# Substitutions in a minibinder against a CENP-V/GFA domain protein

The binder covered an exposed strand edge, its flanking loops and a neighbouring, largely nonpolar patch on a CENP-V/GFA domain-containing protein from Stappiaceae. The fourth strand of the 65-residue binder paired with this edge through backbone hydrogen bonds. All structures and binding outcomes were predictions from modelled interfaces, not measurements.

Target sequence: MSFEGGCLCGQVRYVSNVAPITTVHCCCTDCRRIGGTGHATHTVVTTDAFECSGALTEYEKVADSGNRINRRFCPTCGSAIFHTRDGLEGMVVLRTSSLDDPEAVKPERVLYTGSAVSWDVIDRSIPAFEKMSRPPTRR

Starting binder sequence: GRRRRRYKVKVEISPESRDYNGNTVYYIKLKAFRGGQLLVVVYRAAPTKAAARRIARRLRRKYAQ

Predicted structure:
């Protein structure tokens, strides 16, 4: 089953031909700033069948951990699309809001709750971590 | 370009790695640019270096025309 998505203006489109590994909310400051609310939601897929077309701007930032995070967004409409990072080799982290069918996935964890803002409603029924949880495992 | 847009293409093959399931894998990453603008990103994976090289050659041909 393929998962497709893109930007608001339609000029960026992607496809992933593998099922998502996990979906998470992240409340860290960087994710708040790119997410358009108090957090961002990310869906992780493997790189073995991913393709994205359209004009993209890359923004690279070295996190406090020392890992490089390379974010891609549409320069026309500003939509965040996906990122890759050191420590997650072979994975692409999609912005869940960019999926054509976001109901096909379900958040499983909330990360960086120590940075959450008080007005942001966070799902209390799923595991929550003050910082990063351990990496995704096989299912 | 002629029949299709010409790209400047960069393709990389990773060192030997382990995938999510613990199997040996080589990751292939393609970026295609026109006028300095990133326009295509393709990710693939292969179980052997020889297969990864074949995928990289196919991707170069597809986008470098």

Each variant was built from, and compared with, the best design so far. Substituted residues always belong to the binder.

## Tyr43Asp/Arg44Glu/Tyr63Trp

Tyr43 lay against target Thr47, Phe50, Thr84 and Val92, while Arg44 formed a salt bridge and Tyr63 a hydrogen bond with target Glu51. Predicted affinity fell sharply, and the binder could not be placed reliably. Acidic groups beside the nonpolar patch and Glu51 were plausible causes, but their effects were not separated.

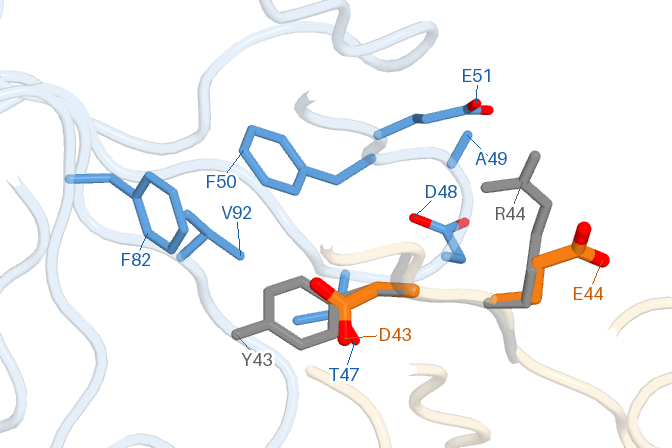
Tyr43Asp and Arg44Glu overlaid on the earlier pose, with old side chains gray, new ones orange, and target residues, including Phe50 and Glu51, blue. Here and below, any dashes link polar atoms that lie close in one sampled model; some don't hold up in repeat predictions, and the text doesn't count them.

## Tyr20Trp

Tyr20, in a loop, touched target Ile21, Pro136 and Arg138 and hydrogen-bonded to the Thr137 backbone. The variant underperformed in silico. Tryptophan contacted only target Ile21 and Met91. Its larger ring may have fitted less well, although the contacts did not settle the cause.

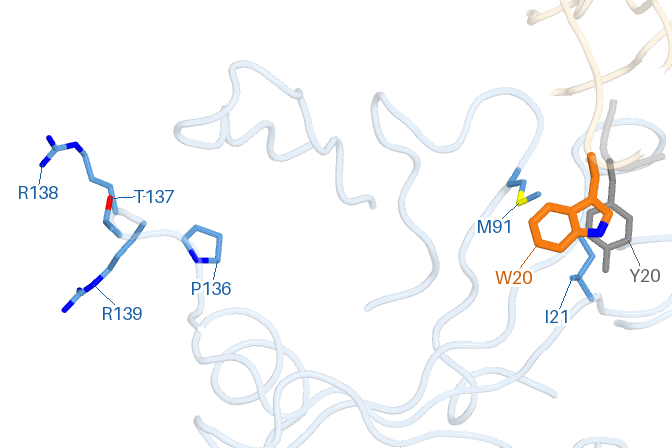
Tyr20Trp with target Ile21, Met91 and Pro136 through Arg139.

## Gln37Leu

Gln37, on the pairing strand, touched target Ala55 and hydrogen-bonded to the Leu56 backbone. The modelled interaction became much weaker, with no dependable binding geometry. A leucine side chain cannot form that bond, which may have helped secure this end of the strand.

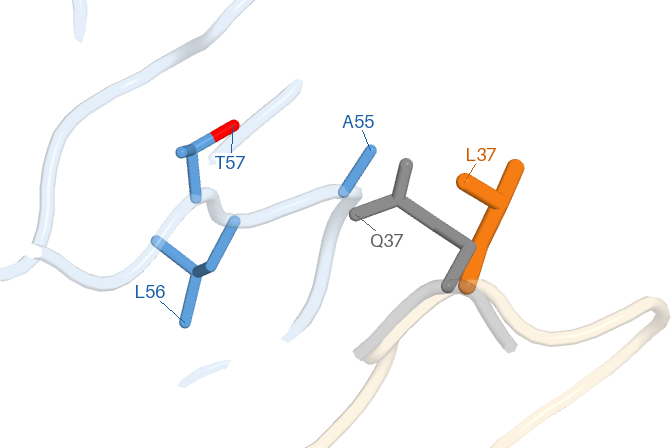
Gln37Leu beside target Ala55, Leu56 and Thr57.

## Asn21Ser/Gln37Leu/Leu39Phe

Loop residue Asn21 contacted target Arg138, while Gln37 and Leu39 met target Ala55 and bonded to the backbone on either side. Predicted affinity decreased greatly, and the binder's placement was uncertain. Gln37Leu alone had given a similar result, so little could be inferred about its companions.

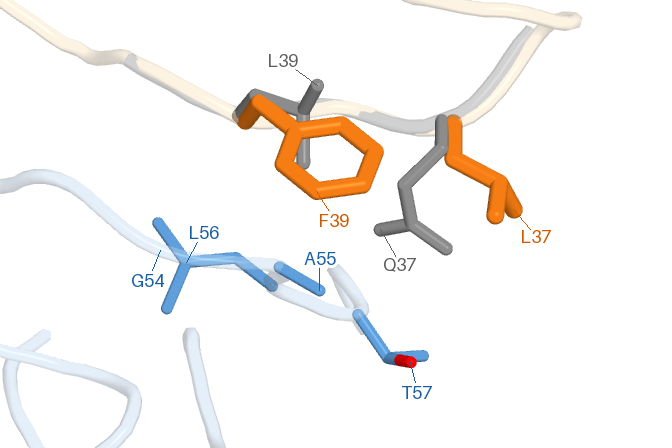
Leu39Phe and Gln37Leu along target Gly54 through Thr57.

## Val41Met

Val41, midway along the pairing strand, bonded through its backbone to target Cys52 and touched Phe82. Predicted affinity was essentially unchanged, and valine was retained. Methionine kept these contacts and reached target Leu56 and Arg72, but binder Tyr43 lost its hydrogen bond to Arg72, possibly offsetting the gain.

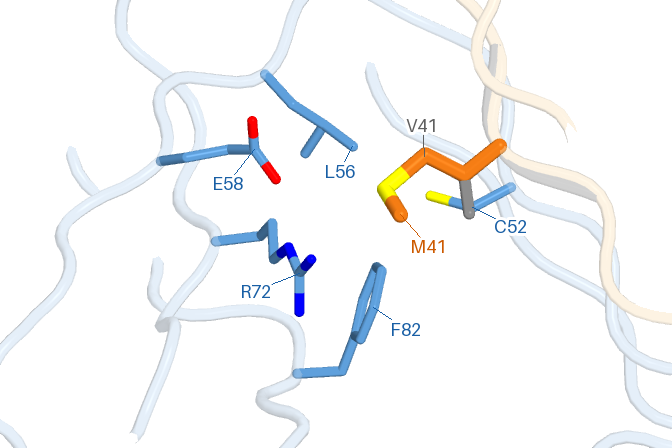
Val41Met among target Cys52, Leu56, Arg72 and Phe82.

## Val41Leu

Leucine replaced the same valine opposite target Cys52 and Phe82. Predicted affinity fell. Local contacts persisted, but binder Lys31 and Leu38 lost their contacts with target Glu58, and binder Tyr43 its bond to target Arg72. Leucine's different branching may have displaced its neighbours.

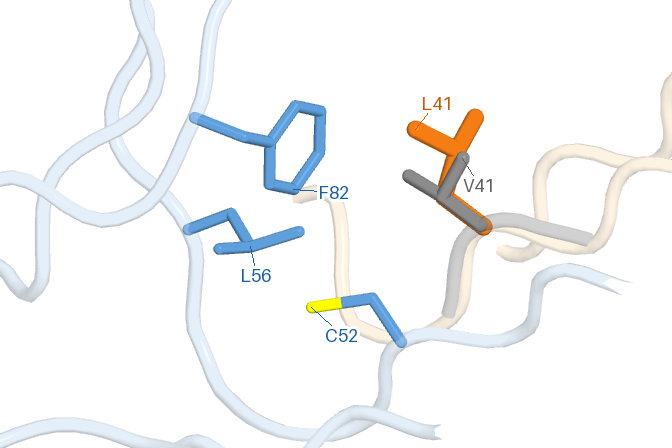
Val41Leu with target Cys52, Leu56 and Phe82.

## Tyr43Gln

Tyr43 extended from the pairing strand over target Thr47, Phe50, Thr84 and Val92 and hydrogen-bonded to Arg72. The modelled interaction weakened. Glutamine retained only the Thr47 contact and backbone pairing with Phe50, and binder Arg44 lost its backbone bond to target Thr47. A polar amide probably covered this nonpolar patch poorly.

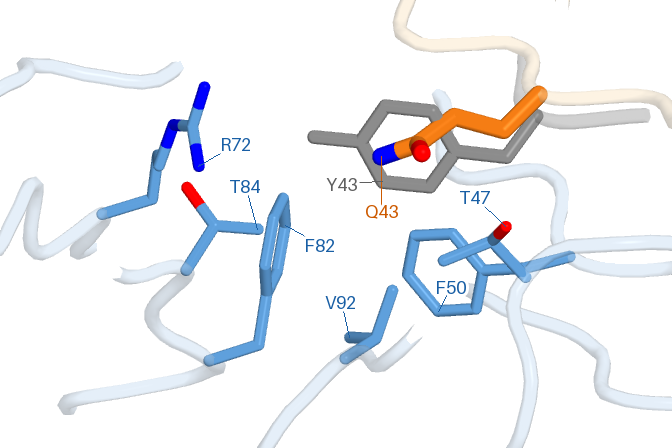
Tyr43Gln with target Thr47, Phe50, Arg72, Thr84 and Val92.

## Tyr27Ser/Tyr43Asn/Ala45Glu

Tyr27, on the third strand, rested on target Glu89 and Gly90, Tyr43 covered the nonpolar patch, and Ala45 touched target Asp48. The variant underperformed severely in silico and yielded no trustworthy complex. Lost aromatic surface and repulsion from Asp48 could each have contributed.

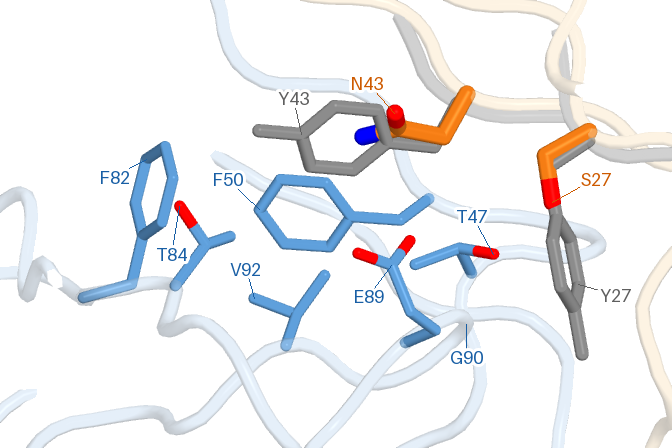
Tyr43Asn and Tyr27Ser overlaid on the earlier pose, near target Phe50, Glu89, Gly90 and Val92.

## Leu38Val

Leu38 paired with the backbone of target Leu56 and leaned against Leu56 and Glu58. A large decrease in predicted affinity followed. Valine kept only the backbone bond, while binder Val41 and Tyr43 lost contact with target Phe82 and Thr84, respectively. Leucine's longer reach apparently helped seat the rest of the strand.

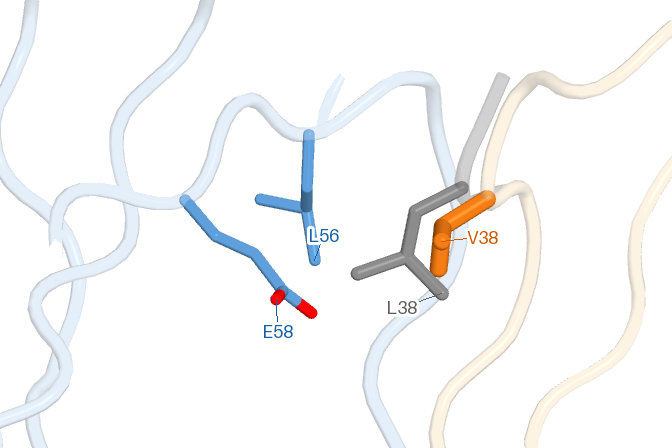
Leu38Val opposite target Leu56 and Glu58.

## Val41Ala/Val42Ile/Arg44Lys

Val41 touched target Phe82, Val42 touched target Glu51, and Arg44 bonded to Glu51 and the target backbone at Thr47 and Phe50. Predicted affinity fell steeply, leaving the binding mode unresolved. Alanine offers less packing surface and lysine fewer hydrogen-bonding options, but no single cause could be assigned.

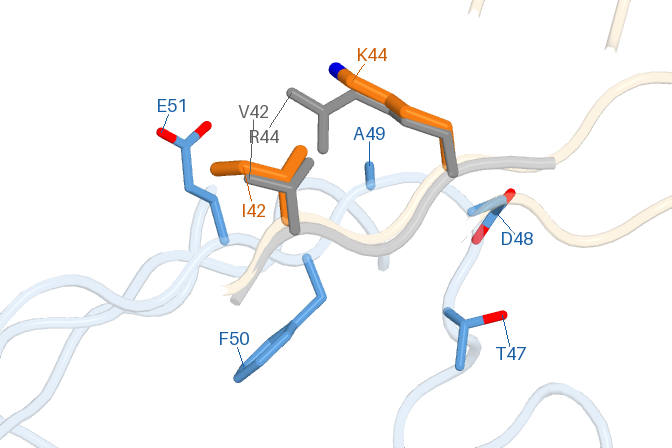
Arg44Lys and Val42Ile overlaid on the earlier pose, along target Thr47 through Glu51.

## Tyr20Phe/Gly22Ala/Gln37Glu

Tyr20 and Gln37 hydrogen-bonded to the target backbone at Thr137 and Leu56, respectively, and Gly22 grazed target Arg138. The modelled interaction grew far weaker, and no reliable arrangement emerged. The tyrosine hydroxyl and glutamine amide are hydrogen-bond donors, and losing either may have mattered, as may the added methyl at position 22.

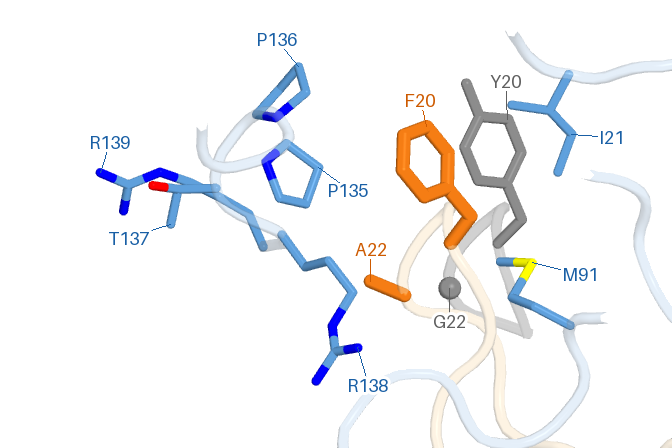
Tyr20Phe and Gly22Ala near target Ile21, Met91 and Pro135 through Arg139.

## Leu39Met

Leu39 paired with the backbone of target Gly54 and touched Ala55. Predicted affinity rose, making this the best design so far. Methionine preserved both interactions and also lay against Gly54. Its flexible, unbranched chain probably followed this loop of small residues more closely.

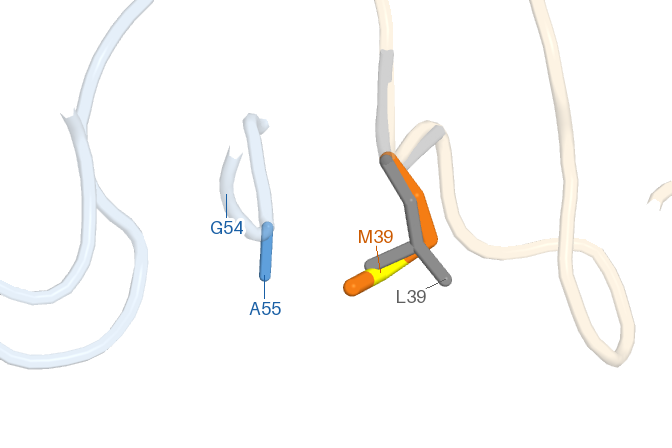
Leu39Met beside target Gly54 and Ala55.

## Gln37Val/Met39Gln/Val41Phe

Gln37 bonded to target Leu56, Met39 covered target Gly54 and Ala55, and Val41 touched target Phe82. In silico, the variant underperformed. Phe41 added contacts with target Phe50 and Arg72, but Val37 lacked the Leu56 bond and Gln39 the Gly54 packing. Binder Tyr43 exchanged target Arg72 and Thr84 for a hydrogen bond to Glu89, and binder Arg44 lost its backbone bond to target Thr47. Together, the losses seemingly outweighed the gains.

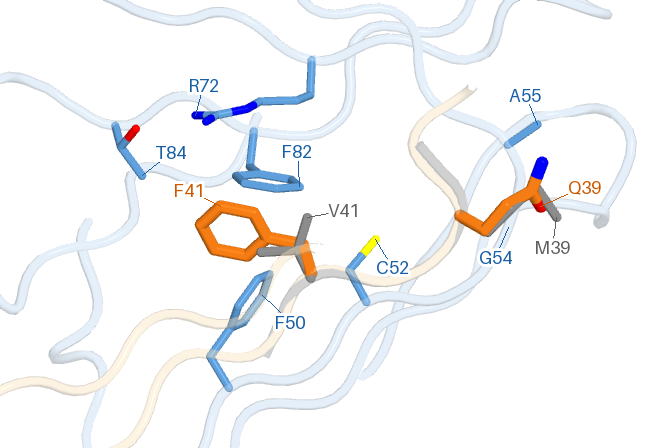
Val41Phe and Met39Gln with target Phe50, Gly54, Ala55, Arg72 and Phe82.

## Asn21Tyr/Tyr43Met/Lys62Arg

In the best design so far, Asn21 had no persistent target contact, Tyr43 covered the nonpolar patch and bonded to target Arg72, and Lys62, on the helix, only brushed target Glu51. Predicted affinity increased, and all three substitutions were carried forward.

Arg62 formed a salt bridge with Glu51. Met43 held target Thr47, Phe50 and Val92 but gave up Thr84 and Arg72, Tyr21 found no steady partner, and binder Lys29 approached the like-charged Arg72. The new bridge and preserved nonpolar packing could explain the gain, though no substitution was tested alone.

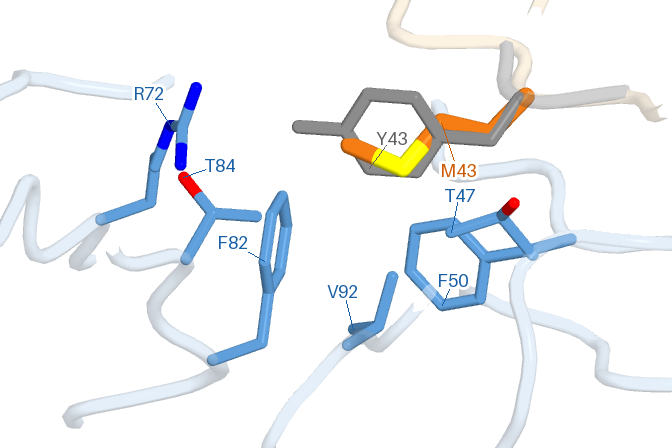
Tyr43Met with target Thr47, Phe50, Arg72, Thr84 and Val92.

## Ser17Met/Tyr27Phe/Leu30Met

Ser17 and Leu30, on the second and third strands, made no lasting target contact, whereas Tyr27 touched target Glu89 and Gly90. The modelled interaction stayed about as strong, and the variant was not adopted. Phe27 kept tyrosine's contacts, Met17 reached Glu89, and Met30 remained unengaged, suggesting little net change at the interface.

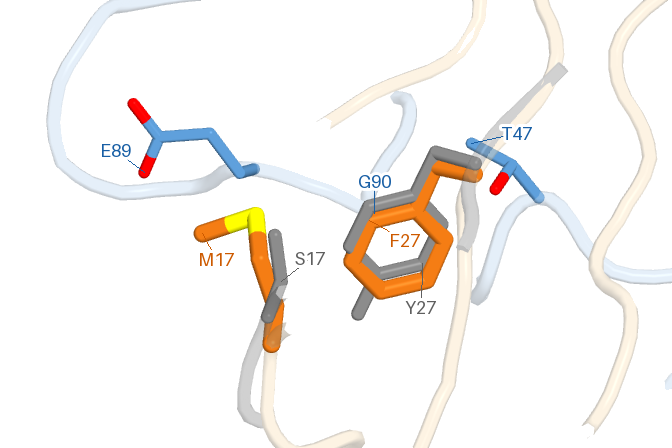
Tyr27Phe and Ser17Met near target Thr47, Glu89 and Gly90.

## Tyr27Phe

This substitution removed only the hydroxyl from the ring resting on target Glu89 and Gly90. Predicted affinity held roughly level, and tyrosine was kept. Phenylalanine made the same contacts, so the hydroxyl appeared dispensable.

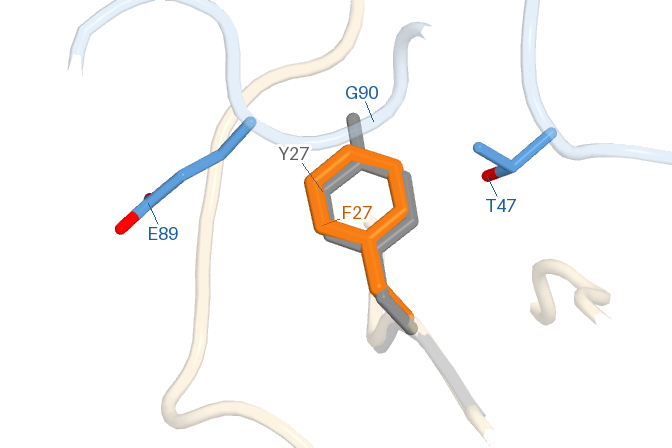
Tyr27Phe with target Thr47, Glu89 and Gly90.

## The final design

The best design overall carried Asn21Tyr/Leu39Met/Tyr43Met/Lys62Arg. It far outperformed the starting design in silico, and its interface was predicted with confidence.

Final binder sequence: GRRRRRYKVKVEISPESRDYYGNTVYYIKLKAFRGGQLMVVVMRAAPTKAAARRIARRLRRRYAQ

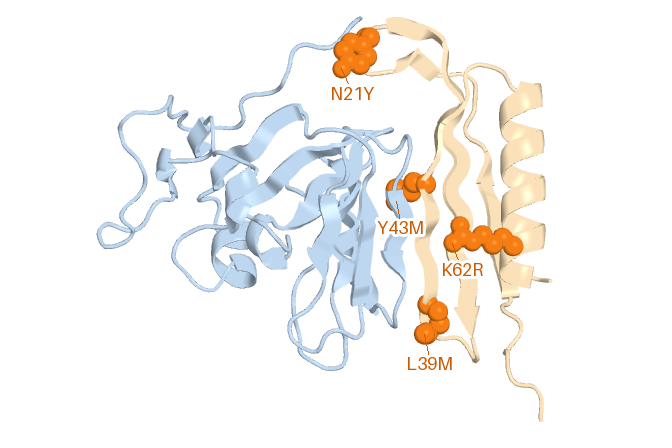
The final complex, with the target pale blue, the binder pale orange and side chains differing from the start as orange spheres.

## What the predictions favored

The predictions favored a binder strand paired with the target backbone from Thr47 to Leu56. Its preferred side chains were a hydrogen-bonding glutamine at 37, leucine at 38 reaching target Leu56 and Glu58, and methionine at 39 over target Gly54 and Ala55. Binder position 41 accepted valine or methionine against target Phe82, and position 43 suited a sizeable, mostly nonpolar side chain over target Phe50 and Val92.

Around this core, binder Arg44, Arg62 and Tyr63 supplied positive charge and hydrogen bonds to target Glu51. Tyrosine and phenylalanine served similarly at binder position 27. Tyrosine was preferred to tryptophan at 20, although it too touched only target Ile21 and Met91 in the final design.

The predictions disfavored leucine at binder positions 37 and 41, valine at 38 and glutamine at 43. Acidic side chains facing target Asp48 or Glu51 also looked unfavorable, but that evidence came only from combined substitutions.